An arginine on a strand of the target stood at the center of this binding site, with acidic residues close by and a largely nonpolar helical surface alongside. The target was a bacterial PqqD family protein, possibly a single domain of it, and the binder was an antibody Fv. Every complex described here was modeled, so structures and binding outcomes alike are predictions rather than measurements.

Target sequence: MAERTQPNKICRPREDLGIERIEDDLLILDKRNQKVHQLNTTASVIWANIIAGQETDGIVREIVETFDISPEVASQDVTRIVDEFCALGLLENPAEHSNH

Starting design: VH: EVQLVESGGGLIQPGGSLRLSCAASGLTLSSYSMHWVRQAPGKGLEWVSVLLKKGNARYADSVKGRFTISRNNSKNTLYLQMNSLRAEDTAIYYCARFSSSSLDSWGQGTLVTVSS VL: DIQMTQSPSSVSASVGDRVTITCRASQGIYKLVAWYQQKPGKAPQLLIYAASNLQSGVPPRFSGSGSGTDFTLTITSLQPEDFASYYCQQELSPLRLTFGGGTKVEIK

Computed backbone of the complex, before any changes:
């Protein structure tokens, strides 16, 4: 089995967030920016997998299996939602900015 | 007044199949994510499967491909179809409701014994 | 998966004692931890959700605390009916719940 020699980079979640669960969904309480974000079920699953340390390929597999959609659609959704997390400042930026 | 009652457990040989039922009263199953959790004799709790409100399902790796969770909304009943049973599947099987942030209602469990 | 490491595996204590049970998550999970009590021969029952909120009907001698990776369940004055096993559980992922290995509390 061939493994990737370089993992897909996902920014790391901020640890100063408040997280609450409402049924299948997560609320993110961002005190630094004074914002509250309600994640839908798909975004909540992606967020939880990022916290669990999954790389992009693993998250895509989880989405494919959970929502029974094509890998192409899942990949697009994961990319879009991760980009939104970064744009909202919920994840640390890539190596040149947020990674240590 | 929320009640979950499991049934369908029993003694089965390896490779056999069983279907567990979880009849609910005091709640509408389709309004909640429902889980199966099992406990081998003398052991701790092990998560088995979830059925989300919209009908999507996930499974523990140890049962993926062999177990199927489902529900019948008109009967307000949750099911666990267990195929290709193994000795390590021997356990009490609980159904549980996920509400707010936790499993706040549990059935009393049904025993599945897989033994030759 | 998020691993939940629970300790101790068992404890013997007298009525009136203070009992502390700990749970450590393999990653930071904020306050998304539940605690369950399971009396012998019975189904588990929810005690605490979101690390520190008591479920309705739970006696005030039970309390929970913690955030991040380290969580504690405390019984401040152990009663005979508290003889049971206790489990922590991460609440972060709705698709992959994980439980601690359990702590059996035995009354002397």
């Amino acid at each position: 089995m061939a493994e990737r020699t370089q993992p897909n980079k996902i920014c790391r979640p901020r640890e100063d967030l408040g997280i609450e669960r409402i049924e299948d969904d997560l609320l993110i309480l961002d005190k630094r920016n004074q914002k509250v974000h309600q994640l839908n079920t798909t975004a909540s699953v992606i967020w939880a997998n990022i916290i669990a340390g999954q790389e992009t390929d693993g998250i895509v597999r989880e989405i494919v299996e959970t929502f029974d959609i094509s890998p192409e659609v899942a990949s697009q959704d994961v990319t879009r939602i991760v980009d939104e997390f970064c744009a909202l400042g919920l994840l640390e930026n890539p190596a040149e900015h947020s990674n240590h | 007044e929320v009640q979950l009652v499991e049934s369908g457990g029993g003694l089965i040989q390896p490779g056999g199949s069983l279907r567990l039922s979880c009849a609910a009263s005091g709640l509408t199953l389709s309004s909640y994510s429902m889980h199966w959790v099992r406990q081998a004799p003398g052991k701790g709790l092990e998560w088995v499967s979830v059925l989300l409100k919209k009908g999507n399902a996930r499974y523990a790796d140890s049962v993926k491909g062999r177990f199927t969770i489902s529900r019948n909304n008109s009967k307000n009943t949750l099911y666990l179809q267990m195929n290709s049973l193994r000795a390590e599947d021997t356990a009490i099987y609980y159904c549980a409701r996920f509400s707010s942030s936790s499993l706040d209602s549990w059935g009393q469990g049904t025993l599945v014994t897989v033994s030759s | 998966d998020i691993q939940m490491t629970q300790s101790p595996s068992s404890v013997s204590a007298s009525v009136g004692d203070r009992v502390t049970i700990t749970c450590r998550a393999s990653q930071g999970i904020y306050k998304l931890v539940a605690w369950y009590q399971q009396k012998p021969g019975k189904a588990p029952q929810l005690l605490i959700y979101a690390a520190s909120n008591l479920q309705s009907g739970v006696p005030p001698r039970f309390s929970g605390s913690g955030s991040g990776t380290d969580f504690t369940l405390t019984i401040t004055s152990l009663q005979p009916e508290d003889f049971a096993s206790y489990y922590c559980q991460q609440e972060l992922s709705p698709l992959r719940l994980t439980f601690g290995g359990g702590t059996k509390v035995e009354i002397k």

Numbering runs sequentially along each chain, without an antibody numbering scheme. Binder residues are labeled VH or VL, and unlabeled residues belong to the target. That central arginine was Arg21. Each trial was built on the current lead, initially the starting design, and compared with it.

## Trial 1: VL Tyr30Ile/Arg96Ala

VL Tyr30, in CDR-L1, hydrogen-bonded to the backbone of Arg14 and lay against Leu17, Ile19 and Ile51. VL Arg96, in CDR-L3, formed a salt bridge with Glu62. Under VL Tyr30Ile/Arg96Ala, predicted affinity moved downward, and the pair was dropped.

The isoleucine kept Ile19 and Ile51 but reached neither Arg14 nor Leu17, while the alanine made no lasting contact. Either loss could have accounted for the decline.

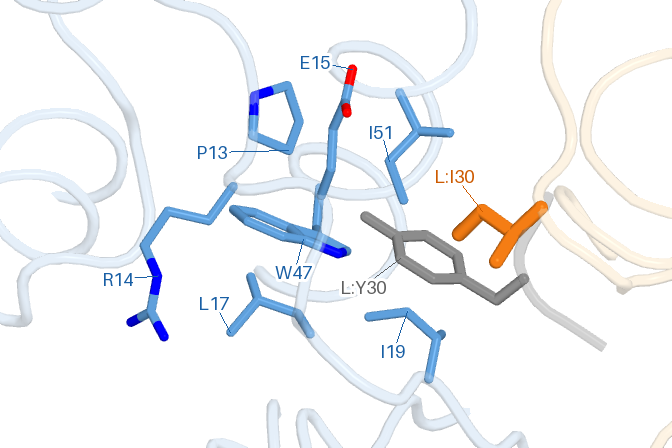
VL Tyr30Ile is shown near Arg14, Leu17, Ile19 and Ile51, with the old side chain in gray, the new one in orange and target residues in blue. In every panel, a dashed line is a polar contact in that particular model; only those that persist from model to model count as bonds in the text.

## Trial 2: VL Tyr30Ile

The tyrosine spanning Arg14, Leu17, Ile19 and Ile51 was now replaced on its own. VL Tyr30Ile was predicted to be unfavorable for binding and was not kept.

The same contacts disappeared, and neighboring VL Leu32 again lost Ile19. Isoleucine is nonpolar but has neither tyrosine's length nor its hydroxyl, both probably needed to reach the target's loop. This substitution alone was enough to explain the first trial, leaving the value of VL Arg96 unresolved.

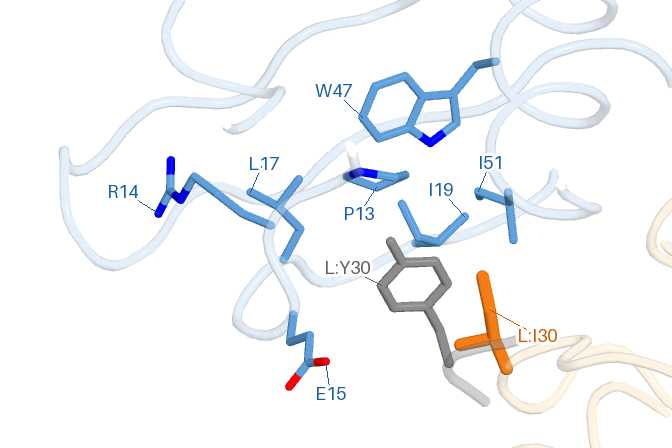
VL Tyr30Ile is shown with Arg14, Leu17, Ile19 and Ile51.

## Trial 3: VH Phe98Asn and VL Leu92Tyr

VH Phe98, in CDR-H3, rested against Arg21 and Glu23. VL Leu92, in CDR-L3, touched Ala48 and Ile51 and hydrogen-bonded to Arg21 through its backbone. Given these substitutions, modeled binding dropped sharply, and the starting design remained the current lead.

The asparagine left Arg21 and only grazed Glu23 and Asp24. The tyrosine preserved the leucine's contacts, but VL Tyr30 lost Arg14 and Leu17. Removing an aromatic partner from Arg21 and crowding CDR-L1 were both plausible causes.

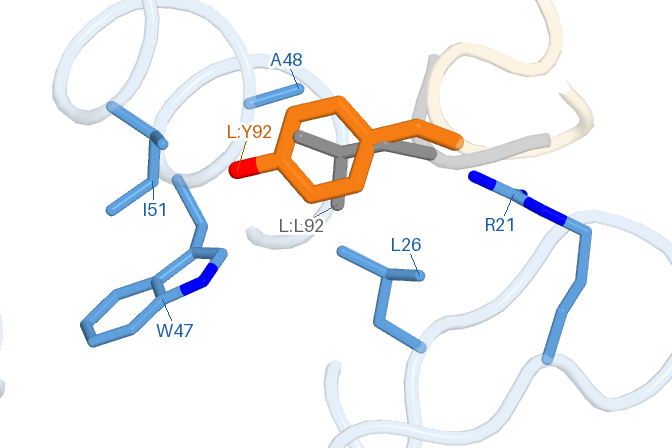
VL Leu92Tyr is shown with Arg21, Leu26, Ala48 and Ile51.

## Trial 4: VH Ser99Asn and VL Pro94Ile

VH Ser99, in CDR-H3, just brushed Glu23, while VL Pro94, in CDR-L3, sat against Arg21. Once both substitutions were made, the predicted interaction was strengthened, and this design became the current lead.

The asparagine remained marginal, whereas the isoleucine touched Asp24 as well as Arg21. The extra nonpolar surface was an appealing explanation, although this trial could not divide the credit.

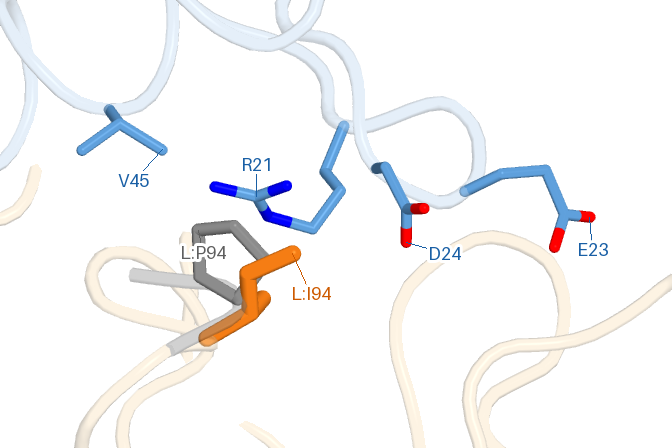
VL Pro94Ile is shown with Arg21, Glu23, Asp24 and Val45.

## Trial 5: VL Ile94Arg

VL Ile94 lay against the oppositely charged Arg21 and Asp24. The predicted effect of VL Ile94Arg, judged against the current lead, was a large reduction in binding, so isoleucine stayed.

The arginine made a salt bridge with Asp24 but also brought its positive charge close to Arg21. VH Phe98, VL Leu92 and VL Leu95 all lost contacts. Repulsion and added bulk probably outweighed the new bridge.

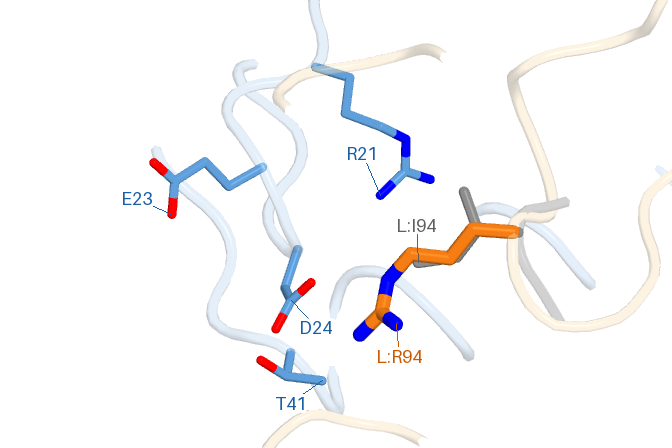
VL Ile94Arg is shown with Arg21, Glu23, Asp24 and Thr41.

## Trial 6: VH Tyr32Asn and VL Ile94Tyr

VH Tyr32, in CDR-H1, made only glancing contact with Glu23, and VL Ile94 still touched Arg21 and Asp24. Summed up briefly, the prediction for this pair was much worse, and it was discarded.

The asparagine had no stable partner. The new tyrosine hydrogen-bonded to the backbone of Asp24, yet VH Phe98 lost Glu23 and VL Leu95 lost Glu62, just as with arginine. That suggested a limit on size at VL position 94, though the VH substitution may also have contributed.

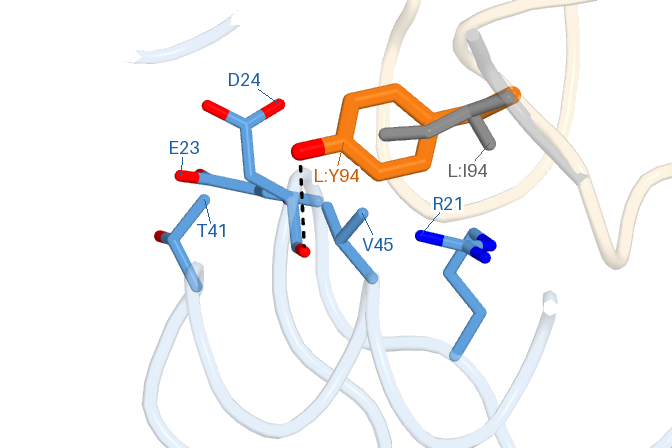
VL Ile94Tyr is shown with Arg21, Asp24, Thr41 and Val45.

## Trial 7: VH Arg58Met and VL Leu95Tyr

VH Arg58, in CDR-H2, formed salt bridges with Glu62 and Glu65 and touched Thr66. VL Leu95, in CDR-L3, contacted Val45, Glu62 and Thr66. Under these substitutions, computed affinity moved steeply downward, and neither was retained.

The methionine kept only Thr66, and the tyrosine only Val45. Taking a positive charge away from an acidic helix was a likely cost, but a poor fit of the aromatic ring could not be excluded.

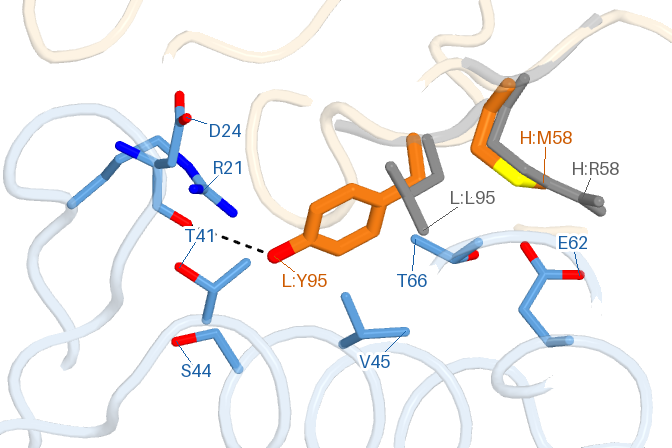
VL Leu95Tyr and VH Arg58Met are shown with Val45, Glu62 and Thr66.

## Trial 8: VL Leu32Pro

VL Leu32, in CDR-L1, rested on Ile19. VL Leu32Pro was unfavorable for modeled binding and was set aside.

The proline still touched Ile19, but VL Tyr30 lost Leu17 and Ile51. Proline restricts the backbone, so it may have reshaped the loop that held the tyrosine in place.

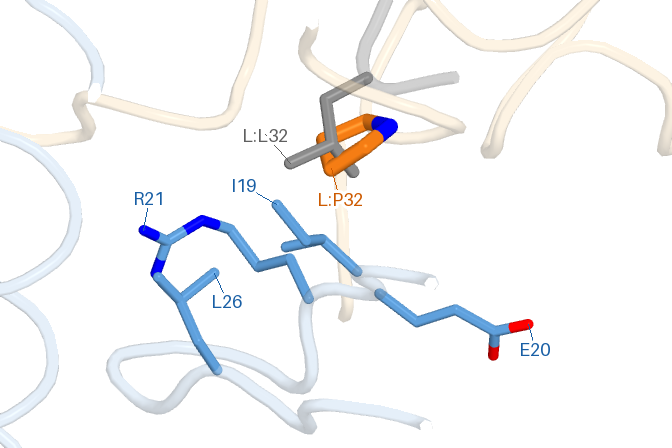
VL Leu32Pro is shown with Ile19, Glu20, Arg21 and Leu26.

## Trial 9: VH Ser102Gly and VL Ser93Ala

VH Ser102, in CDR-H3, had no persistent target contact, and VL Ser93, in CDR-L3, only skimmed Ala48. Given this pair, predicted binding rose, and the design became the current lead.

Neither new residue gained a contact. CDR-H3 did rearrange its interactions: VH Ser100 traded a backbone-to-backbone hydrogen bond with Glu23 for bonds to the backbones of Arg21 and Glu23, while VH Phe98 lost Glu23 and VH Ser101 lost Arg21. These mixed changes offered no clear explanation.

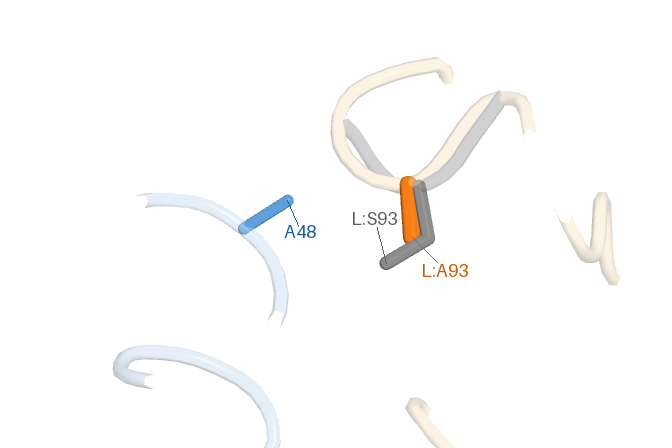
VL Ser93Ala is shown beside Ala48.

## Trial 10: VL Ala93Ser

This trial restored serine where VL Ala93 lightly touched Ala48, leaving VH Gly102 in place. Once VL Ala93Ser was made, the modeled interaction was undermined, so alanine was kept.

The serine made no sustained contact, VL Tyr30 lost Arg14 and Leu17, and VL Ile2 lost Ala52. The reversal showed that the alanine mattered in this design, perhaps by helping to seat the surrounding loops.

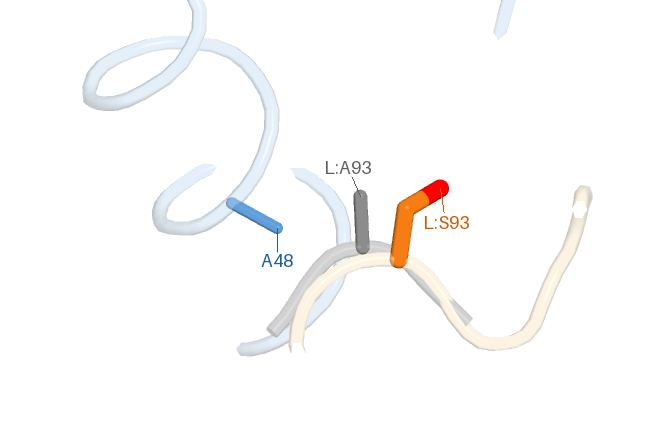
VL Ala93Ser is shown beside Ala48.

## Trial 11: VH Lys53Arg

VH Lys53, in CDR-H2, formed a salt bridge with Glu23. The computed effect of VH Lys53Arg on binding was about neutral, and the current lead kept its lysine.

The arginine bridged to both Glu23 and Asp24. Either positive residue apparently suited this acidic loop, and the additional bridge may have been offset by the cost of displacing water.

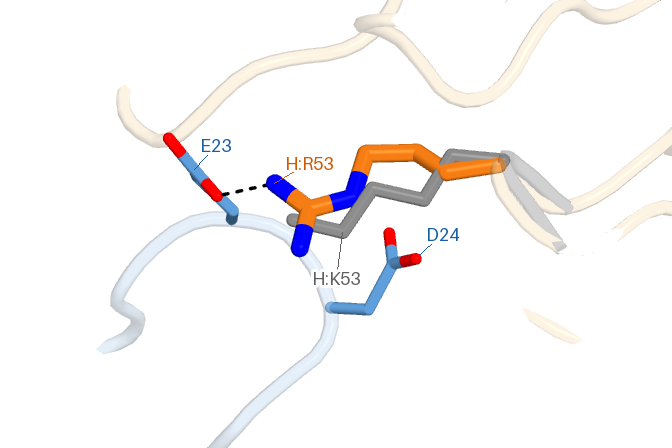
VH Lys53Arg is shown with Glu23 and Asp24.

## Trial 12: VL Leu92Ile

In the current lead, VL Leu92 touched Leu26, Ala48 and Ile51, with its backbone hydrogen-bonded to Arg21. In a word, the prediction for VL Leu92Ile was better, and the substitution was carried forward.

The isoleucine kept the backbone bond and Ile51 but gave up Leu26 and Ala48, so contacts did not explain the gain. Branching nearer the backbone may have steadied CDR-L3.

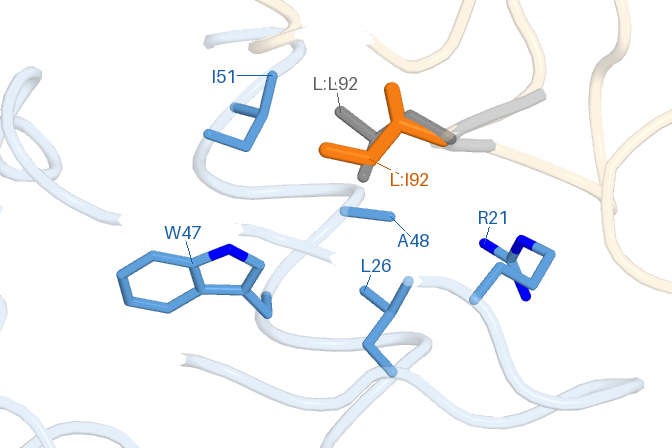
VL Leu92Ile is shown with Arg21, Leu26, Ala48 and Ile51.

## Trial 13: VH Leu52Thr and VL Ile94Lys

VH Leu52, in CDR-H2, grazed Asp24 and Thr41, while VL Ile94 lay against Arg21 and Asp24. Under these substitutions, expected affinity fell a long way, and both were dropped.

The threonine had no steady partner, and the lysine formed a salt bridge with Asp24. VH Asn56 lost Phe67, and VH Ser100 lost its bond to Glu23. The result echoed the arginine trial, suggesting that long, positive side chains fit poorly beside Arg21, although the lysine was not tested alone.

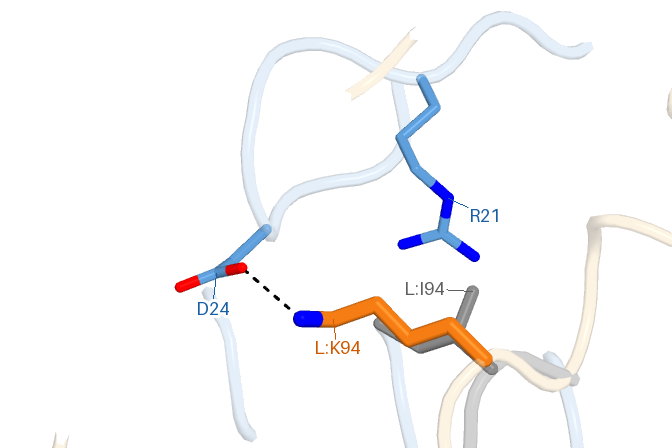
VL Ile94Lys is shown with Arg21 and Asp24.

## Trial 14: VL Ile94Pro

The original proline was returned to the position where VL Ile94 touched Arg21 and Asp24. VL Ile94Pro was predicted to be unfavorable for binding, and isoleucine remained.

The proline contacted Arg21 alone, with no changes elsewhere. This isolated a benefit of isoleucine, which was probably large enough to reach Asp24 without crowding its neighbors.

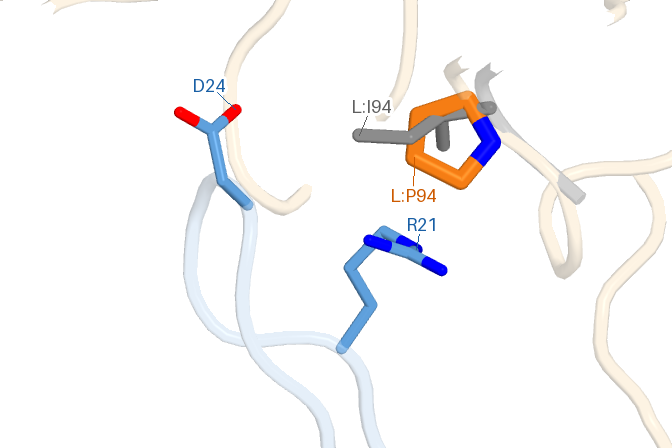
VL Ile94Pro is shown with Arg21 and Asp24.

## Trial 15: VH Ser33Phe and VL Tyr30Gly

VH Ser33, in CDR-H1, hydrogen-bonded to Asp24. VL Tyr30 bonded to the Arg14 backbone and touched Glu15, Leu17, Ile19 and Ile51. Given these substitutions, predicted binding dropped greatly, and the current lead stood.

The phenylalanine leaned on Asp24 without a hydrogen bond, and the glycine retained only faint contact with Ile19. Losing the tyrosine probably hurt, as it had before, but burying an acid against a ring may have added to the damage.

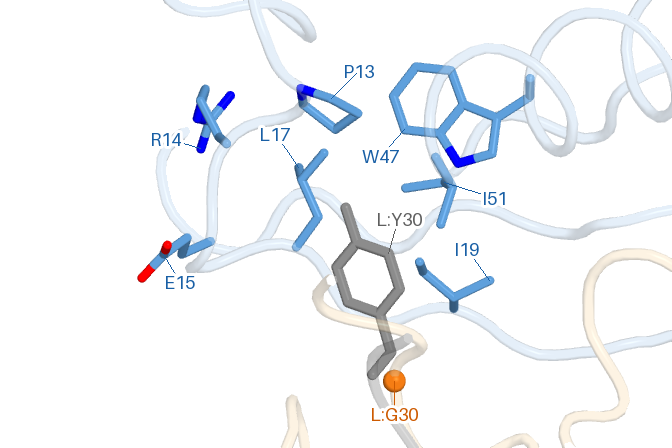
VL Tyr30Gly is shown with Arg14, Glu15, Leu17, Ile19 and Ile51.

## Trial 16: VH Ser33Thr/Ser100Tyr

VH Ser33 hydrogen-bonded to Asp24, and VH Ser100 to the backbone of Glu23. Once VH Ser33Thr/Ser100Tyr was made, the modeled interaction was roughly preserved, and the pair was not adopted.

Threonine kept the bond to Asp24, while the tyrosine bonded to the Glu23 backbone through its own backbone. Both partners thus stayed engaged, which probably explained the tolerance.

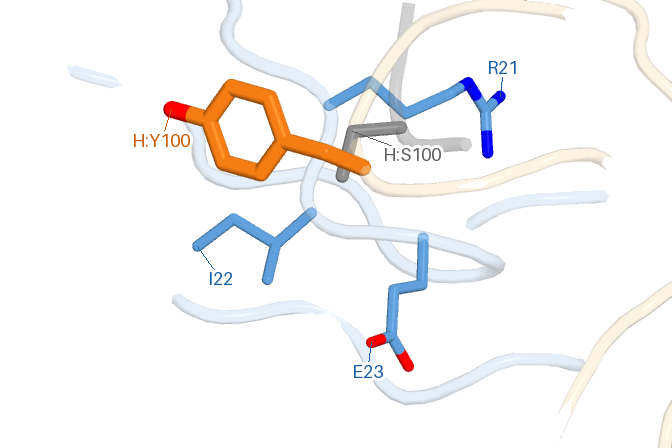
VH Ser100Tyr is shown with Arg21, Ile22 and Glu23.

## Trial 17: VL Leu95Ile

VL Leu95 contacted Val45, Glu62 and Thr66. Judged against the current lead, the predicted effect of VL Leu95Ile was essentially neutral, so leucine stayed.

The isoleucine touched only Val45, and VH Lys53 gained a backbone hydrogen bond to Asp24. The lost contacts seemed dispensable, so their loss was unlikely to explain the large decline in trial 7.

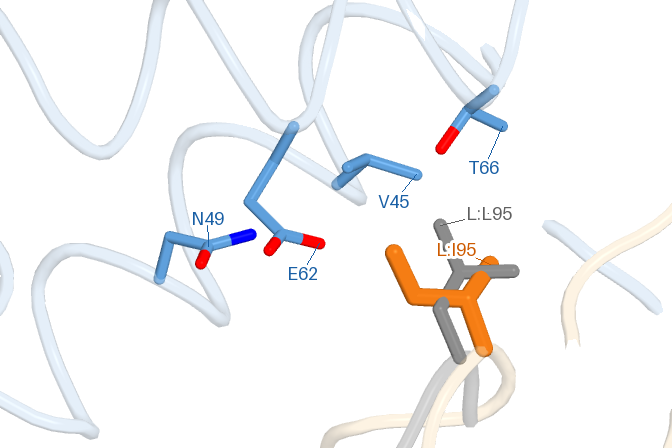
VL Leu95Ile is shown with Val45, Asn49, Glu62 and Thr66.

The best design overall came from trial 12 and carried VH Ser99Asn/Ser102Gly and VL Leu92Ile/Ser93Ala/Pro94Ile. Its interface was modeled with confidence, and its predicted binding was far better than that of the starting design.

Final design: VH: EVQLVESGGGLIQPGGSLRLSCAASGLTLSSYSMHWVRQAPGKGLEWVSVLLKKGNARYADSVKGRFTISRNNSKNTLYLQMNSLRAEDTAIYYCARFNSSGLDSWGQGTLVTVSS VL: DIQMTQSPSSVSASVGDRVTITCRASQGIYKLVAWYQQKPGKAPQLLIYAASNLQSGVPPRFSGSGSGTDFTLTITSLQPEDFASYYCQQEIAILRLTFGGGTKVEIK

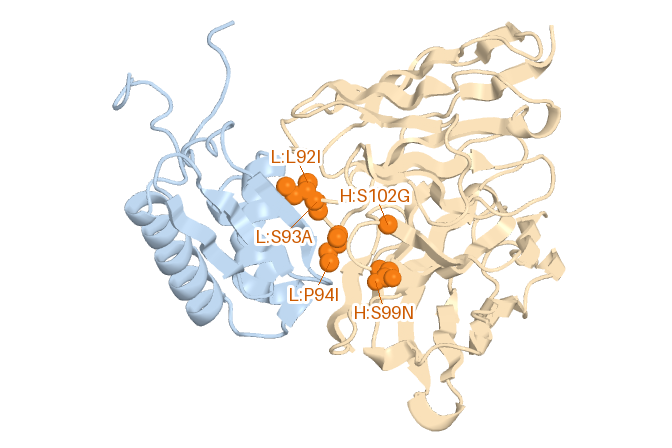
The final complex is shown with the target in pale blue, the binder in pale orange and the side chains that differ from the start as orange spheres.

Against this target, the predictions favored compact, nonpolar side chains in CDR-L3: isoleucine at VL 92 against Ile51, alanine at VL 93, isoleucine at VL 94 against Arg21 and Asp24, and leucine or isoleucine at VL 95 against Val45. The backbones of VL 91 and 92 hydrogen-bonded to Arg21, and VL Tyr30 reached from Ile51 to the Arg14 backbone.

On the VH side, the favored designs kept a small hydroxyl residue at 33 for Asp24, lysine or arginine at 53 for Glu23, phenylalanine at 98 against Arg21, and arginine at 58 for Glu62 and Glu65. Evidence for VH 33, 58 and 98 came only from paired substitutions.

The predictions argued against shortening VL Tyr30, placing proline at VL 32 or 94, and putting long or positive side chains at VL 94, even when they offered a salt bridge to Asp24.